# Fitting a helical minibinder to a DUF3617 protein

A tryptophan on a glycine- and serine-rich loop is the landmark of this site on the DUF3617 domain-containing protein from Roseateles. The site also takes in hydrophobic strands and helices that mix nonpolar and charged side chains. The binder is a two-helix protein of 64 residues.

Target sequence: MLQLRSIRPSVLPAALSLTLFAGACSAAPILEVNPGLWTSDSEIWINGQSIKPGVQALRSKLRSRLTDAQKAEMDRQQAAEKQACLSPQQAKIDLAAYLESALSGSGPWKCELSGIKMNTSEATGKYICRTGGGGLTQGSFAATYGPSSYRIELKGRGNAVDGRNGNAVGAEEVDQRMLSTGRWLGSSC

Starting binder: MSEEEIREEYDRMLLELLKEDIKEHLYGGRKVTKKEEATIEIILHAFFMYLSAQRFFKKIAKKK

Backbone model:
Amino acid sequence: MLQLRSIRPSVLPAALSLTLFAGACSAAPILEVNPGLWTSDSEIWINGQSIKPGVQALRSKLRSRLTDAQKAEMDRQQAAEKQACLSPQQAKIDLAAYLESALSGSGPWKCELSGIKMNTSEATGKYICRTGGGGLTQGSFAATYGPSSYRIELKGRGNAVDGRNGNAVGAEEVDQRMLSTGRWLGSSC
Amino acid sequence: MSEEEIREEYDRMLLELLKEDIKEHLYGGRKVTKKEEATIEIILHAFFMYLSAQRFFKKIAKKK
């Protein structure tokens, strides 16, 4: 074994190896964008049909069930959703952590990213999400970005899952595509 | 309640309303099968992703 120079004196440098693992896990690429005022837009399609009109209809229906104070707060949040002011610190973005949060957040969906490849201008990867009701959504994402803009696209498919073997068994296929874009408007908020 | 907690509550209310609408209009108000329940959850997830994407920079701006 020693005669083969197996590079397994790993016992002593194990701490160094662990440090490298920890560094790789915690040193995910940080995107640096321009601080200041940003605007964003998003769209999602289910089986090729935009859900934006459906979301608008649901918001109107919800609004009819709210008090005047709740309506005012809902309206204020909707008006502010598409713009944000980023400080220099906030302009350093952990994209992988953000995508995981966007896919699962505080909701009941359990999502994982895998196969992530990133550089200074683009990223790709896979995602898979499971629901408590036996649904499975999986697909890929692709992002391009720079100091003043970003474009993130997710393409996926949802199926019912056969609990016996974990394979998709749904009769109805739910194809989905999401496009999220952002644009820097200037340094002043 | 923080601004994020209020926003999440409204998102939850929208998704519950969507679930009701799907059951009533796509499945006729009858008891849904397991496959139909899974389909509903997949549709709800797509709406959640849309709502979450709309507040993308607001989430970043709240982190310090």

All structures and binding changes here are computed predictions, not observations. Each mutant is made from the best design so far, the incumbent, and its mutations carry forward only if it replaces that design. Target residues are labelled as such; all others are the binder's.

## The polar rim

The first mutant is E20Q+K59N. E20, on the first helix, grazes target R65, while K59, on the second, lies against target Y98 and hydrogen-bonds to target S101. Predicted affinity is essentially unchanged. Neither new residue keeps a steady contact, so the lysine's interactions seem dispensable.

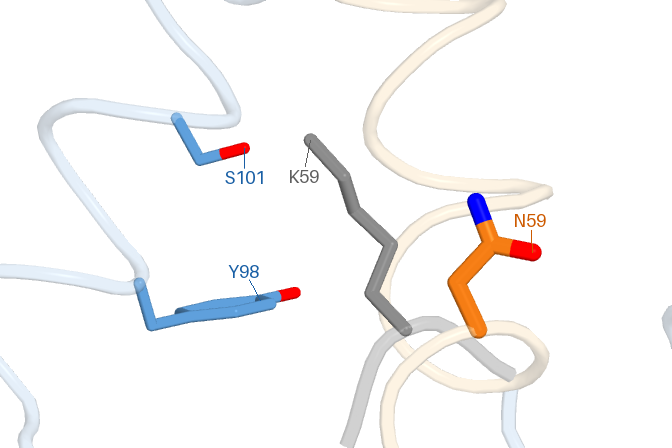
K59N beside target Y98 and S101, with the old side chain gray, the new one orange and target residues blue. In every panel, a dashed line is a polar contact in that particular model; the text goes by what most predictions agree on, which may be fewer bonds.

In E8D+Q54R, E8 starts out brushing target S106, and Q54 hydrogen-bonds to target R59. Computed binding holds level. D8 behaves like E8, while R54 forms a salt bridge with target E81 but sits near the positive target R59, so attraction and repulsion may cancel.

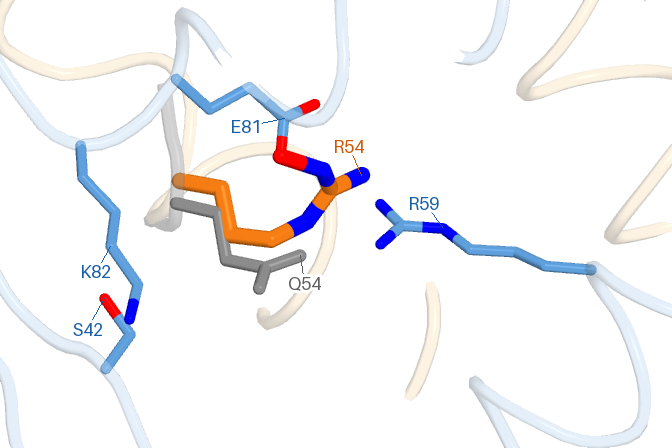
Q54R with target R59 and E81.

## Along the second helix

K35E+A38I+F48A alters three contacts: K35 bonds to the backbone of target V169, A38 rests on target G134 and A160, and F48 meets target L103, S104 and the landmark W109. The modelled interface is about as good as before. I38 keeps the alanine's partners, E35 disengages, and A48 only skims target G105. The contacts do not explain why losing the ring is tolerated.

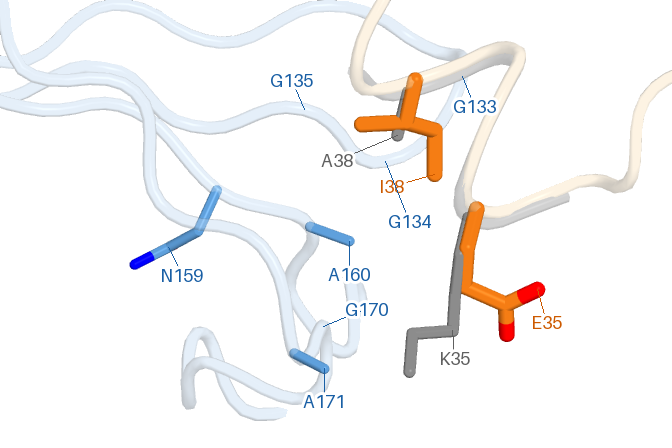
A38I and K35E near target G134, A160 and G170.

F56P+F57E replaces two rings, F56 against target Y98 and Y150, and F57 among target W38, A84, L86 and Y150. Predicted affinity is lower. Almost all that packing disappears. Proline probably strains the helix and glutamate is ill suited to a nonpolar patch, though their effects cannot be separated.

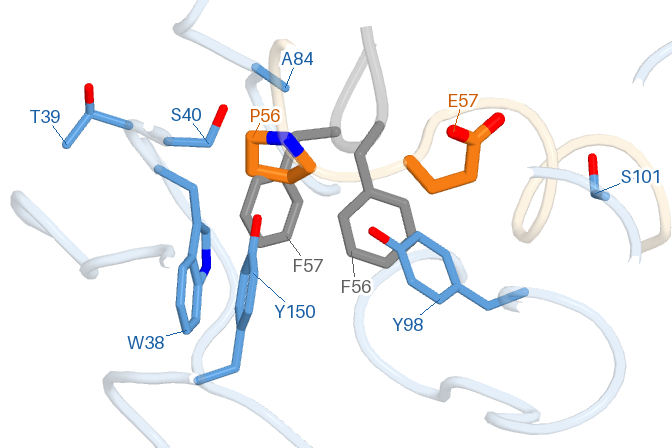
F57E and F56P with target W38, Y98 and Y150.

Next comes L17W+A38L+I42S+A61N. L17 contacts target L58, K61 and L62, A38 and I42 cover the target strands around G134, G135 and G158 to A160, and A61 grazes target Q90. Computed binding goes down sharply, and the binder cannot be placed reliably. Lost isoleucine packing or crowding by tryptophan could be responsible.

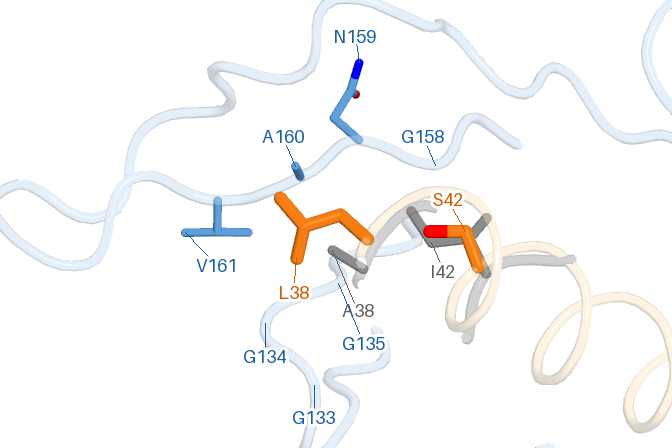
I42S and A38L, overlaid on the incumbent's pose, near target G135, G158 and A160.

With E41K+I60F, the old glutamate just reaches target W109 and T131, and the isoleucine sits against target Q90, I93 and Y98. There is no clear change in predicted affinity. K41 bonds to the backbone of target G132, and F60 retains target I93 and Y98, apparently an even exchange of contacts.

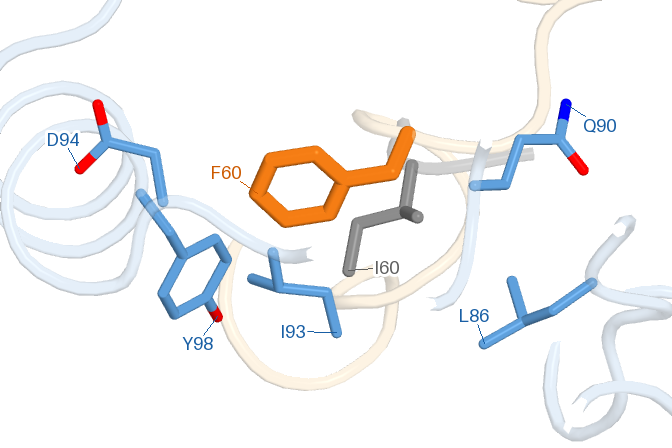
I60F among target Q90, I93 and Y98.

## The target's loops and charged flanks

L26K+L44Q changes two little-used leucines: L26 has no stable partner, and L44 brushes target W109. The modelled interface improves, making this the incumbent. K26 forms a salt bridge with target E172, while Q44 remains marginal. Elsewhere, E41 gains hydrogen bonds to target T131 and G133, though D21 and K35 lose polar contacts. The new charge pair is a plausible cause, but is not tested alone.

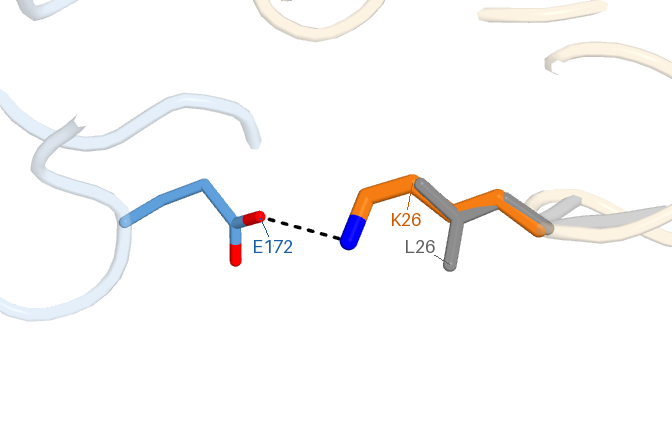
L26K and target E172.

Before the mutations K35E+S52N+K58E, K35 rests on target A160, S52 on target A102, and K58 lightly touches target A80 and A84. Predicted affinity is higher, and all three carry forward. N52 hydrogen-bonds to the backbone of target S101 and A102, E35 lies against target A160 and V169, and E58 pairs with target R76 despite the nearby target E73. The amide's longer reach and the salt bridge may both help.

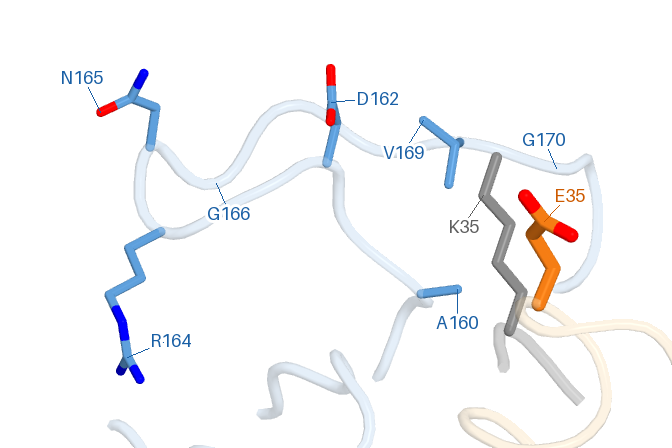
K35E near target A160, R164 and V169.

M13L+E35P affects M13, which contacts target L62 and L66, and the newly installed E35, on target A160 and V169. Computed binding goes down steeply, leaving no trustworthy arrangement. Proline may disturb the start of the second helix, or branched leucine may fit less well than flexible methionine.

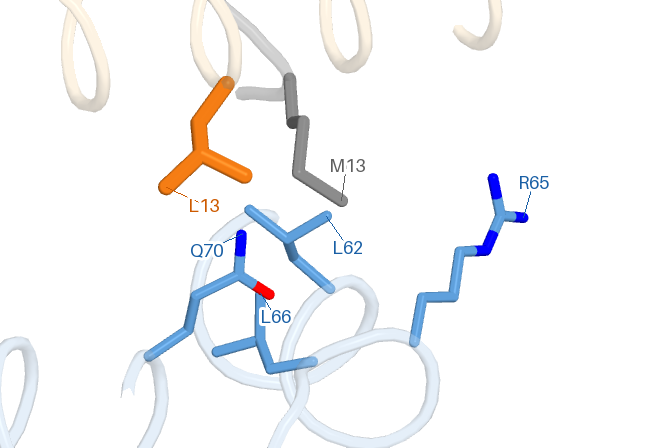
M13L, superimposed on the incumbent's pose, with target L62, R65 and L66.

## The hydrophobic face and its borders

In R7E+F56Y+E58A, R7 lies on target Q77 near the like-charged target R76, F56 contacts target I93 and Y98, and E58 pairs with target R76. Predicted affinity stays about the same. E7 scarcely reaches the target, Y56 meets target Y98 and S101, and A58 rests on target A80. The lost salt bridge is presumably either minor or compensated.

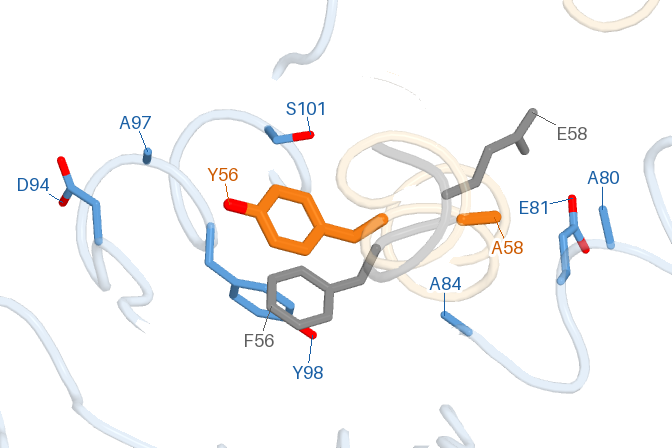
F56Y and E58A with target A80, Y98 and S101.

L51F+R55S replaces a leucine grazing target V55 and R59, and an arginine hydrogen-bonded to target Q77. The modelled interface is much as it was. F51 settles against target V55, perhaps offsetting the bond that S55 no longer makes.

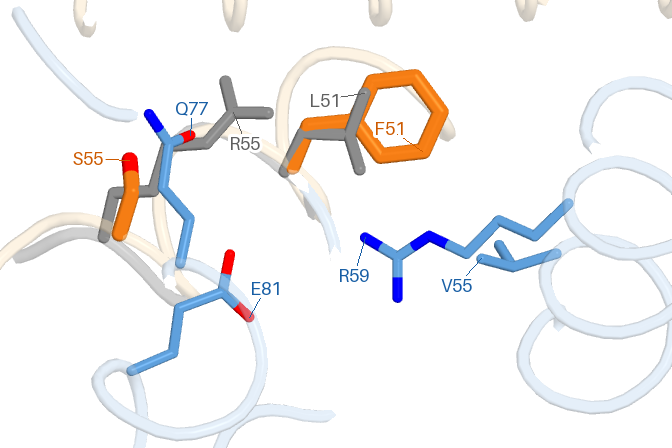
L51F and R55S with target V55, R59 and Q77.

R7E+M49F+F56V+A61L revisits R7 and F56, still on target Q77 and on target I93 and Y98 respectively. M49 contacts target L103 and M178, and the A61 backbone bonds to target Q90. Computed binding goes down. Yet F49 adds target I44, A102 and L154, E7 pairs with target R76, and V56 and L61 both find packing. N52 loses its packing against target A102, and F57 leaves target W38 and S40, suggesting that the new side chains unseat the helix.

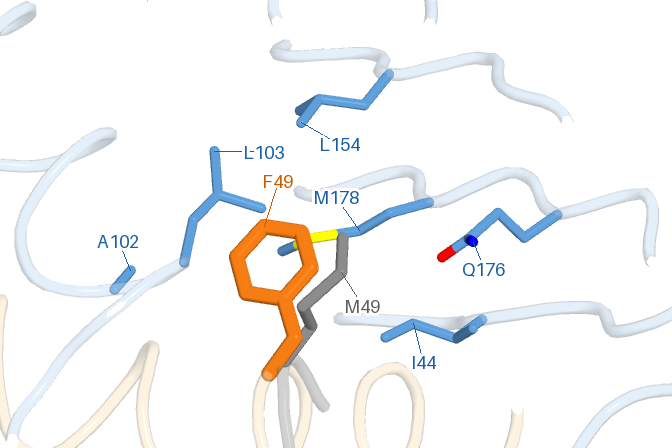
M49F among target I44, L103, L154 and M178.

R7E+A46L+F56Y+F57L starts from the same R7 and F56 contacts, with A46 touching target I46 and F57 spanning target W38, S40, A84, L86 and Y150. Predicted affinity is higher, and this mutant takes over. L46 reaches target I44, I46 and Q176, whereas L57 keeps only target S40. E7 and Y56 sit as they did in the neutral R7E+F56Y+E58A. Better hydrophobic filling by L46 is therefore the likeliest explanation, although nothing isolates it.

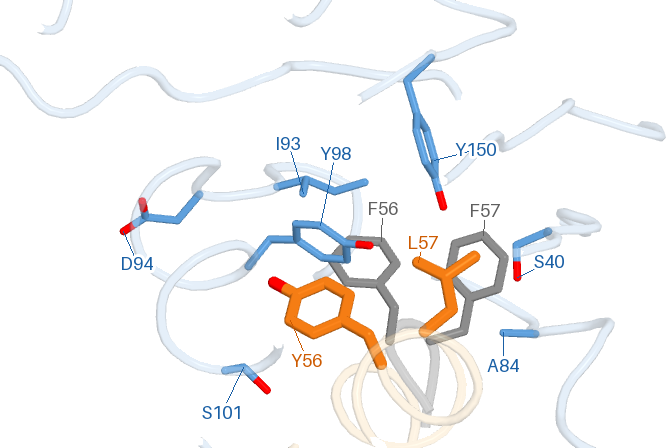
F57L and F56Y with target S40, Y98 and Y150.

In E9D+E41D+L57Y+K63L, E9 and K63 only skim target Q70 and Q90 respectively, E41 hydrogen-bonds to target T131 and G133, and L57 touches target S40. The modelled interface deteriorates severely, with no dependable placement. Aspartate may be too short for the glutamate's bonds, or the tyrosine may be hard to accommodate.

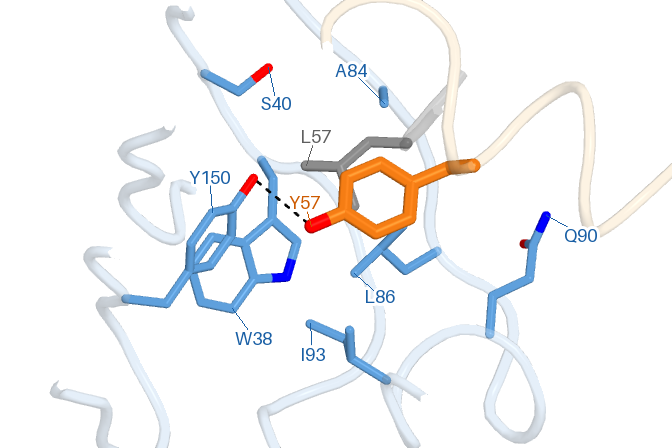
L57Y near target W38, S40 and Y150.

## The central strands and tryptophan loop

L14A+Y50R+N52D+K64N involves both helices. L14 lies on target L58, Y50 nestles among target S42, I44, I51, K52 and V55, N52 bonds to target S101 and A102, and K64 brushes target Q89 and Q90. Predicted affinity is far lower, and no convincing complex emerges. Likely liabilities include a charge replacing the well-packed ring, and an aspartate side chain unable to donate hydrogen bonds.

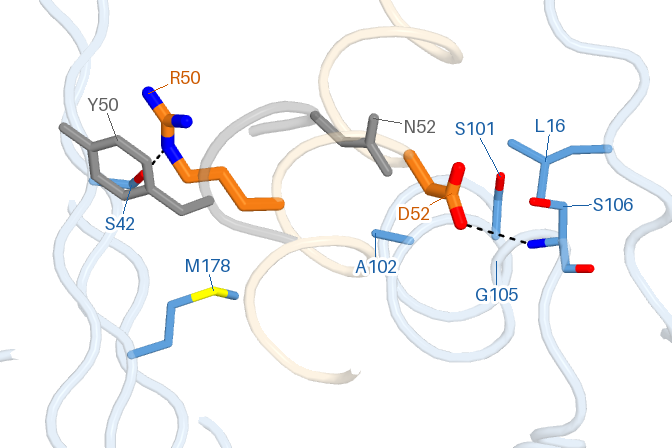
Y50R and N52D with target S42, S101 and A102.

F48A+R55S removes a ring lying across target S104, G105, G107 and W109, and an arginine now grazing target Q77 and E81. Computed binding goes down. A48 retains only target W109, which Q44 loses, and S55 touches target E81. Reduced loop packing is a reasonable explanation, but each mutation appeared earlier in a neutral mutant, so the cost seems to depend on the surrounding sequence.

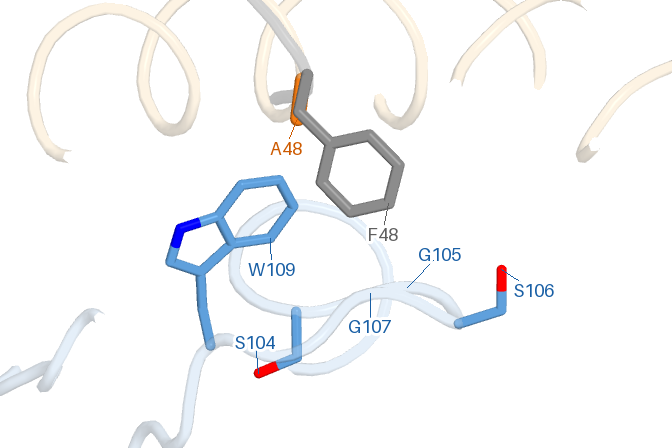
F48A beside target S104, G107 and W109.

## The interface as a whole

The best design is the starting binder with R7E+L26K+K35E+L44Q+A46L+S52N+F56Y+F57L+K58E. Its predicted binding is far better than the start's, and its interface is modelled with confidence.

Final binder: MSEEEIEEEYDRMLLELLKEDIKEHKYGGRKVTKEEEATIEIIQHLFFMYLNAQRYLEKIAKKK

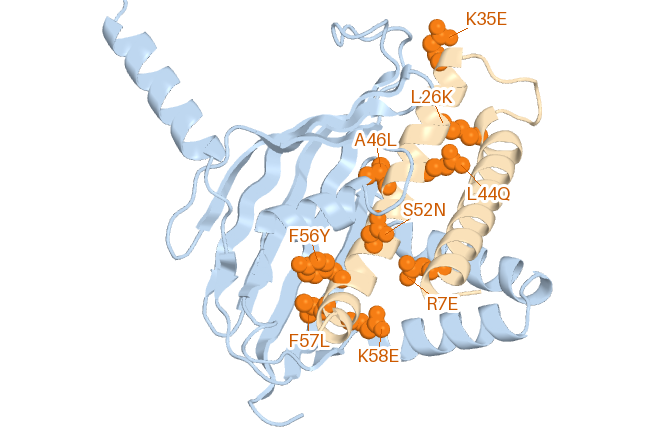
The final complex, with the target pale blue, the binder pale orange and side chains that differ from the start as orange spheres.

The predictions favor a hydrophobic face on the second helix: aliphatic I42 and L46 on the target strands, aromatic F47 and Y50 around target I51 and V55, flexible M49 by target L103, and the F48 ring against target W109. On the first helix, Y10, M13, L14 and L17 supply nonpolar packing around target L58 and L62. Around this core, the favored design has a positive residue at 26 for target E172, an amide at 52 for the backbone of target S101 and A102, and a long polar side chain at 41 near target T131.

Rim positions such as 20, 54 and 59 appear tolerant, and leucine suffices at 57. The predictions disfavor combinations that put proline at 35 or 56, introduce charge at 50, 52 or 57, or shrink the hydrophobes at 14 or 42, although none of these was tested singly. Added bulk needs care too, since the mutant carrying F49 touches more of the target at that position yet has lower predicted affinity.